Researcher: What surface does this minibinder cover on its target, a VapC family toxin from a type II toxin-antitoxin system of Sphingomonadales?

The target sequence is: MSRVFDASAVLALLNNEKGAGKAASLIAGSSLSAVKAIEVQQKLIDVGMEAVAAETMLASLGLHITPFDAQQASIAASLRPIARQHRLSLADCACIALSRALQLPALSGDQAWKQISKEAGFTFDNVRR

The starting binder, 63 residues long, is: MSKRSRSRRRKLRRMKKRARELFEAFARAYKASRDDNGSPESFAARIAILREFLRVMKQFPRR

Folding the sequences together gives this model.
């Protein structure tokens, strides 16, 4: 039942986008990379939210925000050829690294992740389905 | 100052007040949810407030 959330899955919940119900059912006790927490909070700040409010909103969702460590950095770095080819951000690589480290599916609305999941060594779970 | 300009200022003040009230309601709901262990009903109530807050914030003019 636990997932590693991508920012798009968190935002689908918050913005009531397609997949919001699935995200809501999975979010309690799931994990979010601390690097992806940057992305979520920055998108909230971009719509005018104060930084403290964005932090508080994210903290209220019941996600375990997982620190980014050296093991995860090694996994994320190993993704470089895939990241180059498929234009994955550093934050995307951090999310995938956490998914691999925890052996949990990555929940995302980014369909490009379906195509790379086998090569990148993680299970993709589509938040919109 | 024109009637249009005063009307826009009053609308902006009402929207800012609304956004503040929604964030305060969210903060109270979040604090209360820690006391009841985050029931499904408490979570749904907080999400509804957050969604309305975000809707109001998106109506503000860009900086």

Modeller: It covers a mostly helical patch where the target's hydrophobic L13, L14, I27, M49, M57 and L61 lie alongside the polar N15, N16, T56 and S60. The binder's first helix contributes F23, F26 and Y30, and its second supplies the other contacts, from F43 to K58. Both chains have an M57, so that name needs care. All the structures and verdicts on binding here come from computation rather than measurement.

Researcher: What does M57Y do in the binder's second helix?

Modeller: The modelled interface deteriorates. The binder's methionine rests against target G48, in a loop, whereas the tyrosine design has no reliable placement on the target. A rigid ring may fit that loop less easily than a flexible chain. The starting design remains the running best.

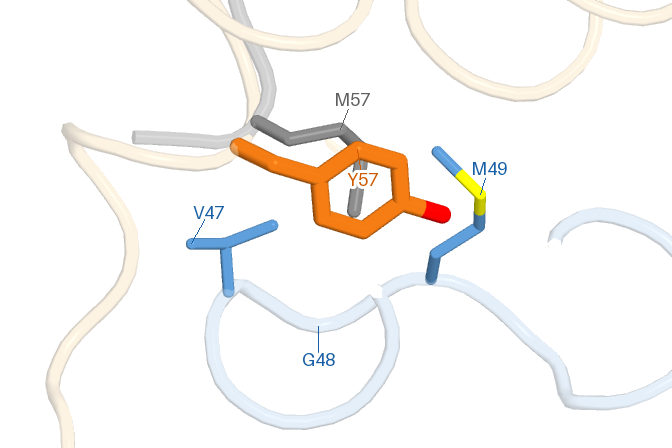
Binder M57Y beside target V47, G48 and M49, with the old side chain gray, the new one orange and target residues blue. The close-ups each come from a single predicted structure, whose polar contacts are dashed; the text goes by what most predictions agree on, which may be fewer bonds.

Researcher: And L50Q, in the same helix?

Modeller: It is predicted to be harmless, but brings no gain and is not kept. Leucine lies against target M57. Glutamine preserves that contact and adds hydrogen bonds to the same residue's backbone and to target S60, while binder L54 reaches target L44. The new bonds may only repay the cost of taking an amide out of water.

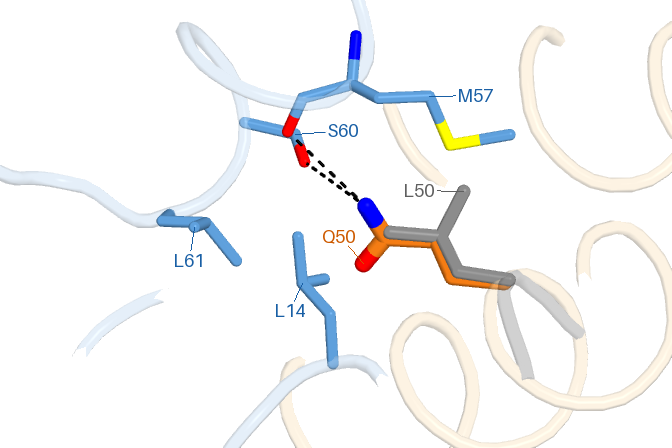
Binder L50Q with target L14, M57, S60 and L61.

Researcher: How does R51Q, next door, fare?

Modeller: Predicted affinity rises. Arginine hydrogen-bonds to the backbone of target L13 and leans on target N16. Glutamine does both and also meets target L14, while binder L54 picks up target L44. The shorter, neutral side chain seems to fit more closely while still donating a hydrogen bond. This design becomes the running best.

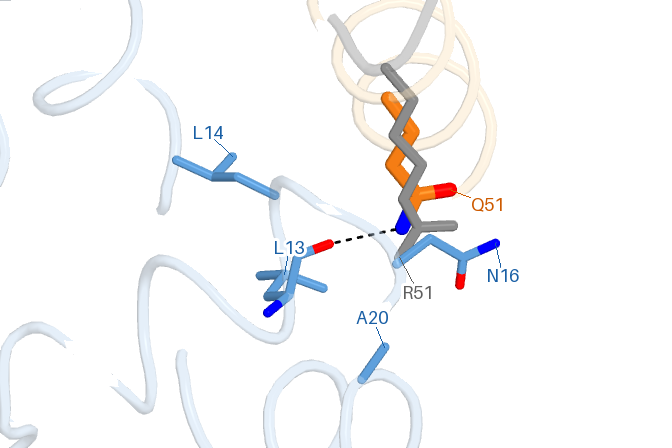
Binder R51Q with target L13, L14, N16 and A20.

Researcher: What happens when L50S is added to that?

Modeller: The predicted effect is positive, and the mutation is carried forward. In this background leucine touches target L14 and M57, while serine touches only the methionine. Losing a contact does not explain a gain, though a small side chain might let the surrounding helix settle more comfortably.

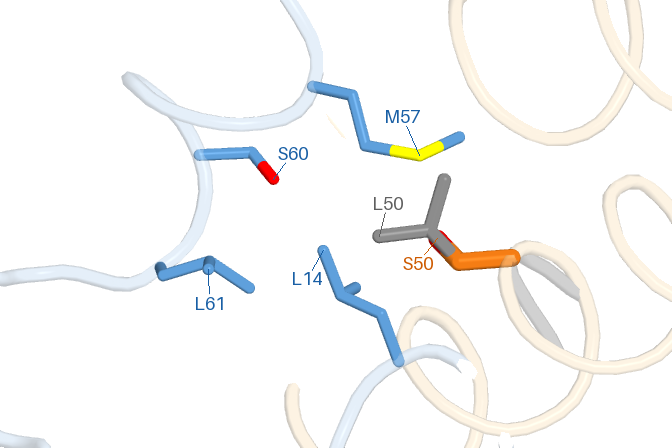
Binder L50S with target L14, M57, S60 and L61.

Researcher: What about L54F, a turn further along?

Modeller: It is predicted to destabilize the complex severely, so leucine stays. Binder L54 nestles among target L14, L44 and M57, and with phenylalanine no dependable bound arrangement emerges. Both side chains are hydrophobic, which suggests that the ring is too large or poorly shaped for this space.

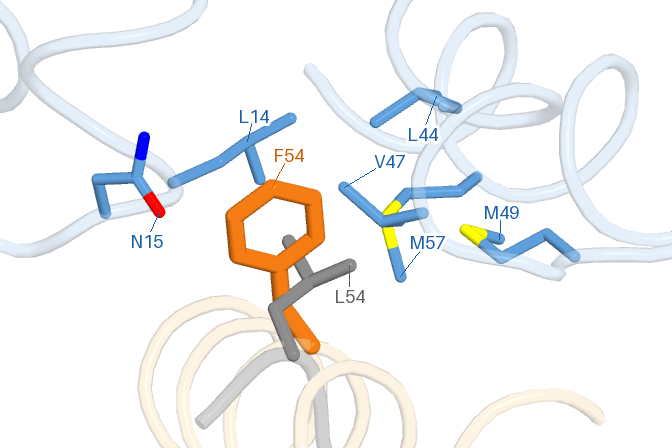
Binder L54F with target L14, N15, L44, V47, M49 and M57.

Researcher: How does M57T in the binder compare with the running best?

Modeller: Predicted affinity falls sharply, and the mutation is dropped. The methionine now lies across target V47 and G48, but the threonine design cannot be positioned with confidence. Threonine is short, polar and branched near the backbone, so it may both fall short of the target and suit the helix less well.

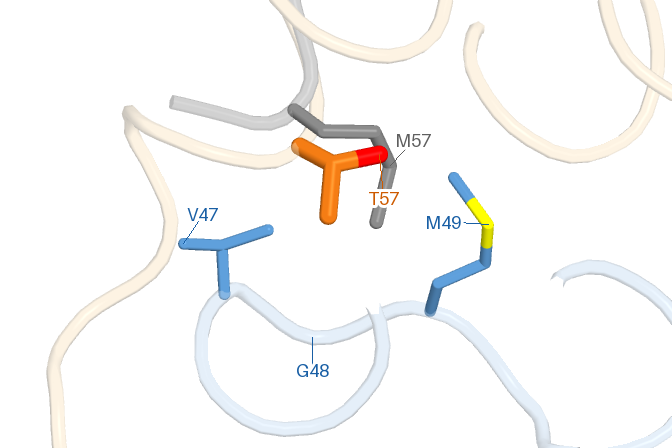
Binder M57T with target V47, G48 and M49.

Researcher: What comes of Q51D?

Modeller: The predicted effect is strongly negative. Glutamine bonds to the backbone of target L13 and sits against target L14 and N16, while aspartate leaves the binder's placement uncertain. Arginine and glutamine can both donate a hydrogen bond to a backbone carbonyl. A charged aspartate side chain cannot, and is shorter too, which plausibly explains the loss. Q51 stays.

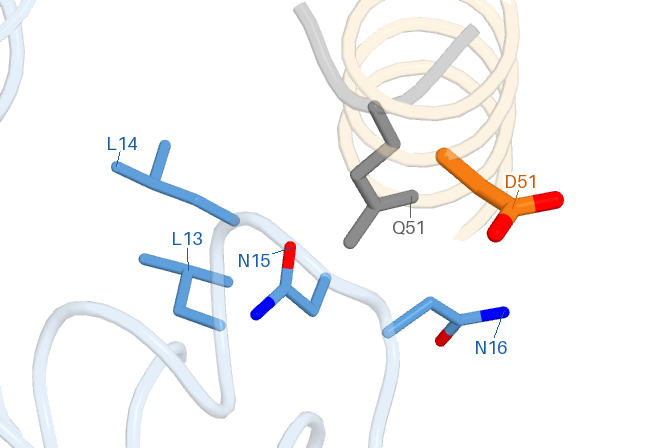
Binder Q51D with target L13, L14, N15 and N16.

Researcher: And F23Y/K58H, with one mutation in each helix?

Modeller: The modelled interface improves, and both join the running best. Tyrosine rests on target A53 just as phenylalanine does. Histidine, like the lysine it replaces, hydrogen-bonds to target N15 and touches target V47. These unchanged contacts do not account for the gain, and neither mutation can be credited alone.

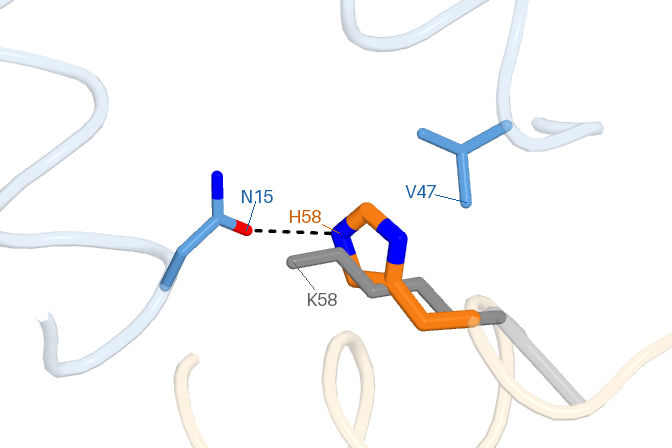
Binder K58H with target N15 and V47.

Researcher: What does the pair I47V/M57Y do?

Modeller: It is predicted to be very harmful, and neither mutation is kept. In the running best, binder I47 meets target L13 and binder M57 meets target V47 and G48, but this design finds no convincing position. Valine may reach L13 less well. However, M57Y is already unfavorable alone in the starting design, so valine's share is unknown.

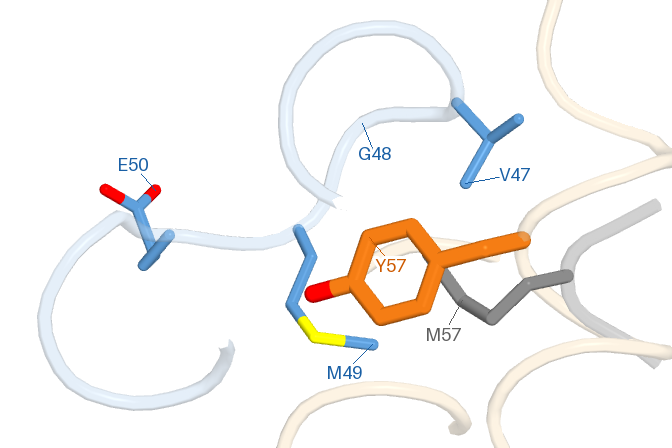
Binder M57Y with target V47, G48, M49 and E50.

Researcher: How about I47F/F53Y, both in the second helix?

Modeller: The modelled interface deteriorates greatly, leaving the running best unchanged. Binder I47 covers target L13, and binder F53 lies against target M49 and M57. After the mutations, the complex is too uncertain to read contacts from. A ring at 47 could crowd the leucine, or a hydroxyl at 53 could sit badly between methionines, and this design cannot separate the two.

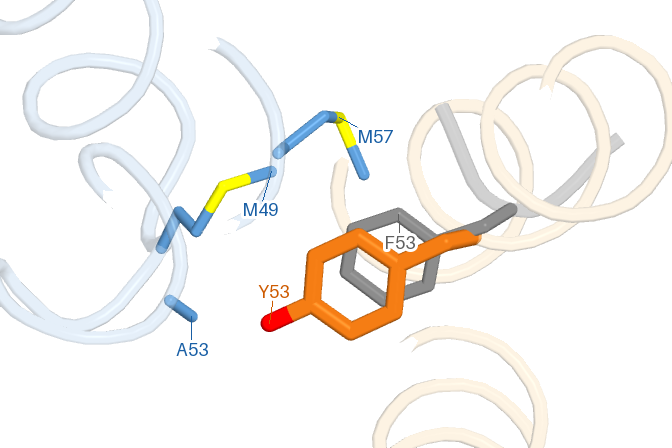
Binder F53Y with target M49, A53 and M57.

Researcher: What is the result of Q51G?

Modeller: Predicted affinity falls steeply, so glutamine is retained. Glycine has no side chain to bond with the backbone of target L13 or to touch target L14 and N16, and no trustworthy binding mode remains. That fits a need for a donor with some reach, although glycine's tendency to loosen helices may contribute.

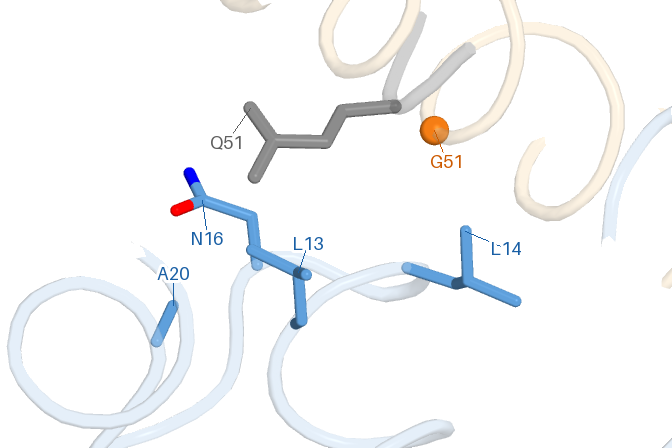
Binder Q51G with target L13, L14, N16 and A20.

Researcher: And R46T, earlier in that helix?

Modeller: This mutation is predicted to stabilize the complex and is carried forward. Although R46 hydrogen-bonds to the backbone of target S60 in the starting design, it only grazes S60 in the running best, as does threonine. Meanwhile binder F43 gains a contact with target A28. The benefit may therefore be indirect, through a small shift in how the helix sits.

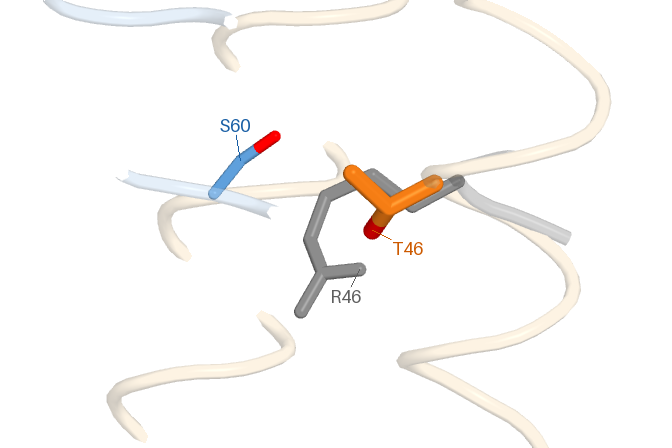
Binder R46T with target S60.

Researcher: What does K11E do in the first helix?

Modeller: Predicted affinity is essentially unchanged, and the mutation is not adopted. Neither lysine nor glutamate makes lasting contact with the target, which probably explains why reversing the charge here matters so little.

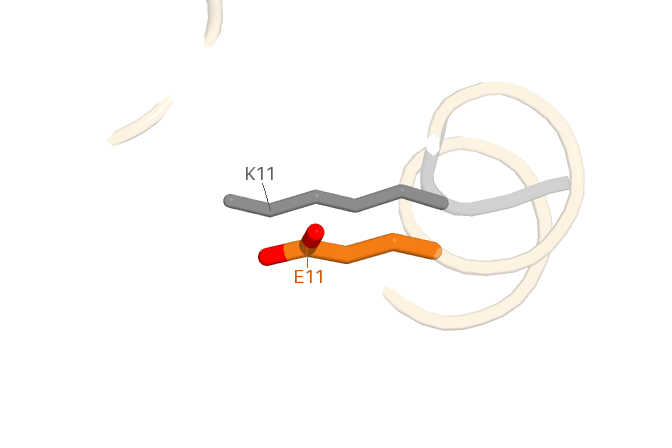
Binder K11E, with no target residue close enough to be drawn.

Researcher: How does M57Y behave in the current background?

Modeller: Its predicted effect is strongly negative. Here the tyrosine can be placed, touching target M49 as well as the V47 and G48 that methionine covers. Around it, binder L54 gains target N15 but loses target M57, and binder H58 loses target V47. The ring appears to make its own contacts at the expense of its neighbors' hydrophobic packing. Methionine stays.

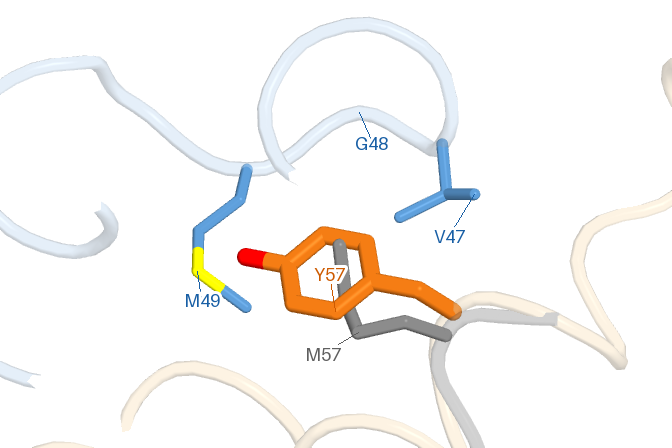
Binder M57Y with target V47, G48 and M49.

Researcher: What about Y23V in the first helix?

Modeller: The modelled interface deteriorates sharply, and tyrosine is retained. Its ring reaches target A53, whereas valine has no persistent partner on the target. Phenylalanine also makes that contact, so the likely requirement is the reach of an aromatic side chain.

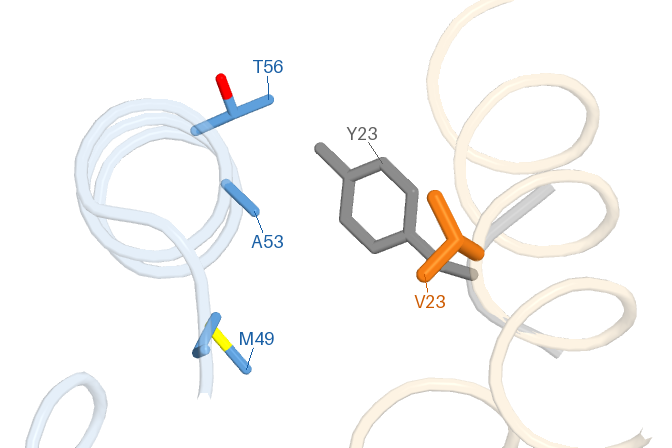
Binder Y23V with target M49, A53 and T56.

Researcher: And K31A/M57Y together?

Modeller: The pair is predicted to destabilize the complex greatly and is discarded. Position 31, in the binder's first helix, holds no stable contact as lysine or alanine. Tyrosine again adds target M49 to V47 and G48, while binder L54 again trades target M57 for N15. Since M57Y alone does similar damage to the same running best, it is the probable cause.

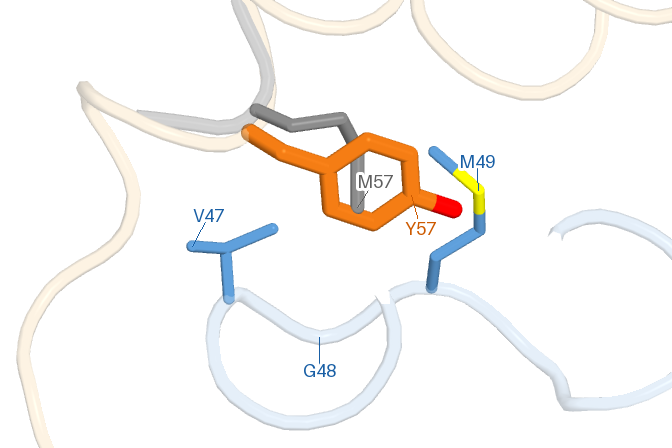
Binder M57Y, from the K31A/M57Y design, with target V47, G48 and M49.

Researcher: What does M57L do at that binder position?

Modeller: Leucine is predicted to be harmless, with no clear advantage, so the running best keeps methionine. The contact moves from target V47 and G48 to target M49. Set beside tyrosine and threonine, this suggests that a medium-sized, nonaromatic hydrophobic side chain matters more than exactly which nearby residue it touches.

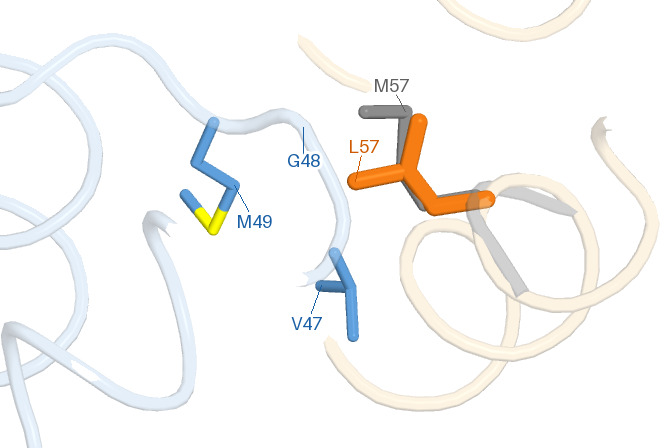
Binder M57L with target V47, G48 and M49.

Researcher: How does I47F fare by itself?

Modeller: Predicted affinity falls a long way, and isoleucine stays. Binder I47 sits against target L13, but with phenylalanine the binder has no credible position, perhaps because the ring cannot fit there. This mutation could suffice to explain the I47F/F53Y result, which leaves the effect of F53Y unresolved.

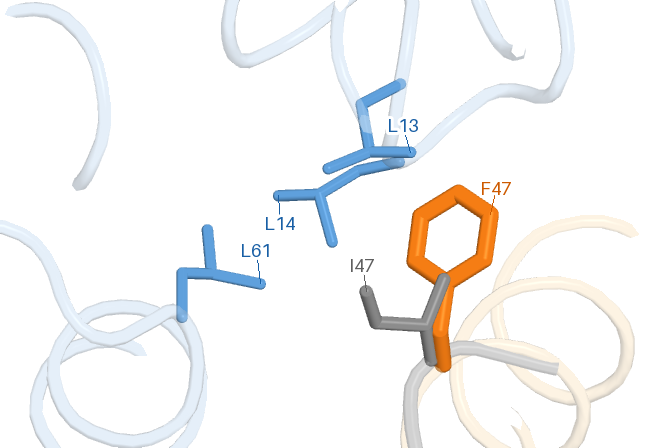
Binder I47F, laid onto the earlier design's pose, with target L13, L14 and L61.

Researcher: Which design is best overall?

Modeller: The one carrying F23Y/R46T/L50S/R51Q/K58H. Its modelled interface is far better than that of the starting design and is predicted with confidence.

Its sequence is: MSKRSRSRRRKLRRMKKRARELYEAFARAYKASRDDNGSPESFAATIAISQEFLRVMHQFPRR

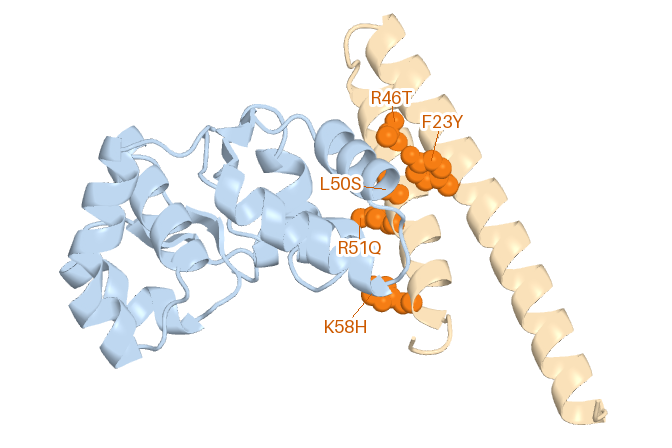
The whole final complex, with the target pale blue, the binder pale orange and the side chains changed by F23Y/R46T/L50S/R51Q/K58H as orange spheres.

Researcher: So what does this target want from a binder?

Modeller: The predictions favor moderately sized hydrophobic side chains along the binder's second helix: I47 against target L13, L54 among target L14, L44 and M57, and methionine or leucine at 57 beside the target's V47 to M49 stretch. At binder position 51 they favor glutamine, which bonds to the backbone of target L13 while lying against L14 and N16. Position 23 appears to need a ring that reaches target A53. Y23 and H58, which bonds to target N15, are supported as a pair. Small polar residues suit binder positions 46 and 50, for reasons that are less clear.

Other binder aromatics complete the modelled interface, though none is varied alone: F26 and Y30 over target T56 and S60, F43 against target I27, A28 and L61, and F53 against target M49 and M57.

In the binder, the predictions argue against phenylalanine at 47 or 54, tyrosine or threonine at 57, aspartate or glycine at 51, and valine at 23. They favor side chains that fit the available space and preserve their neighbors' packing over those that merely add contacts.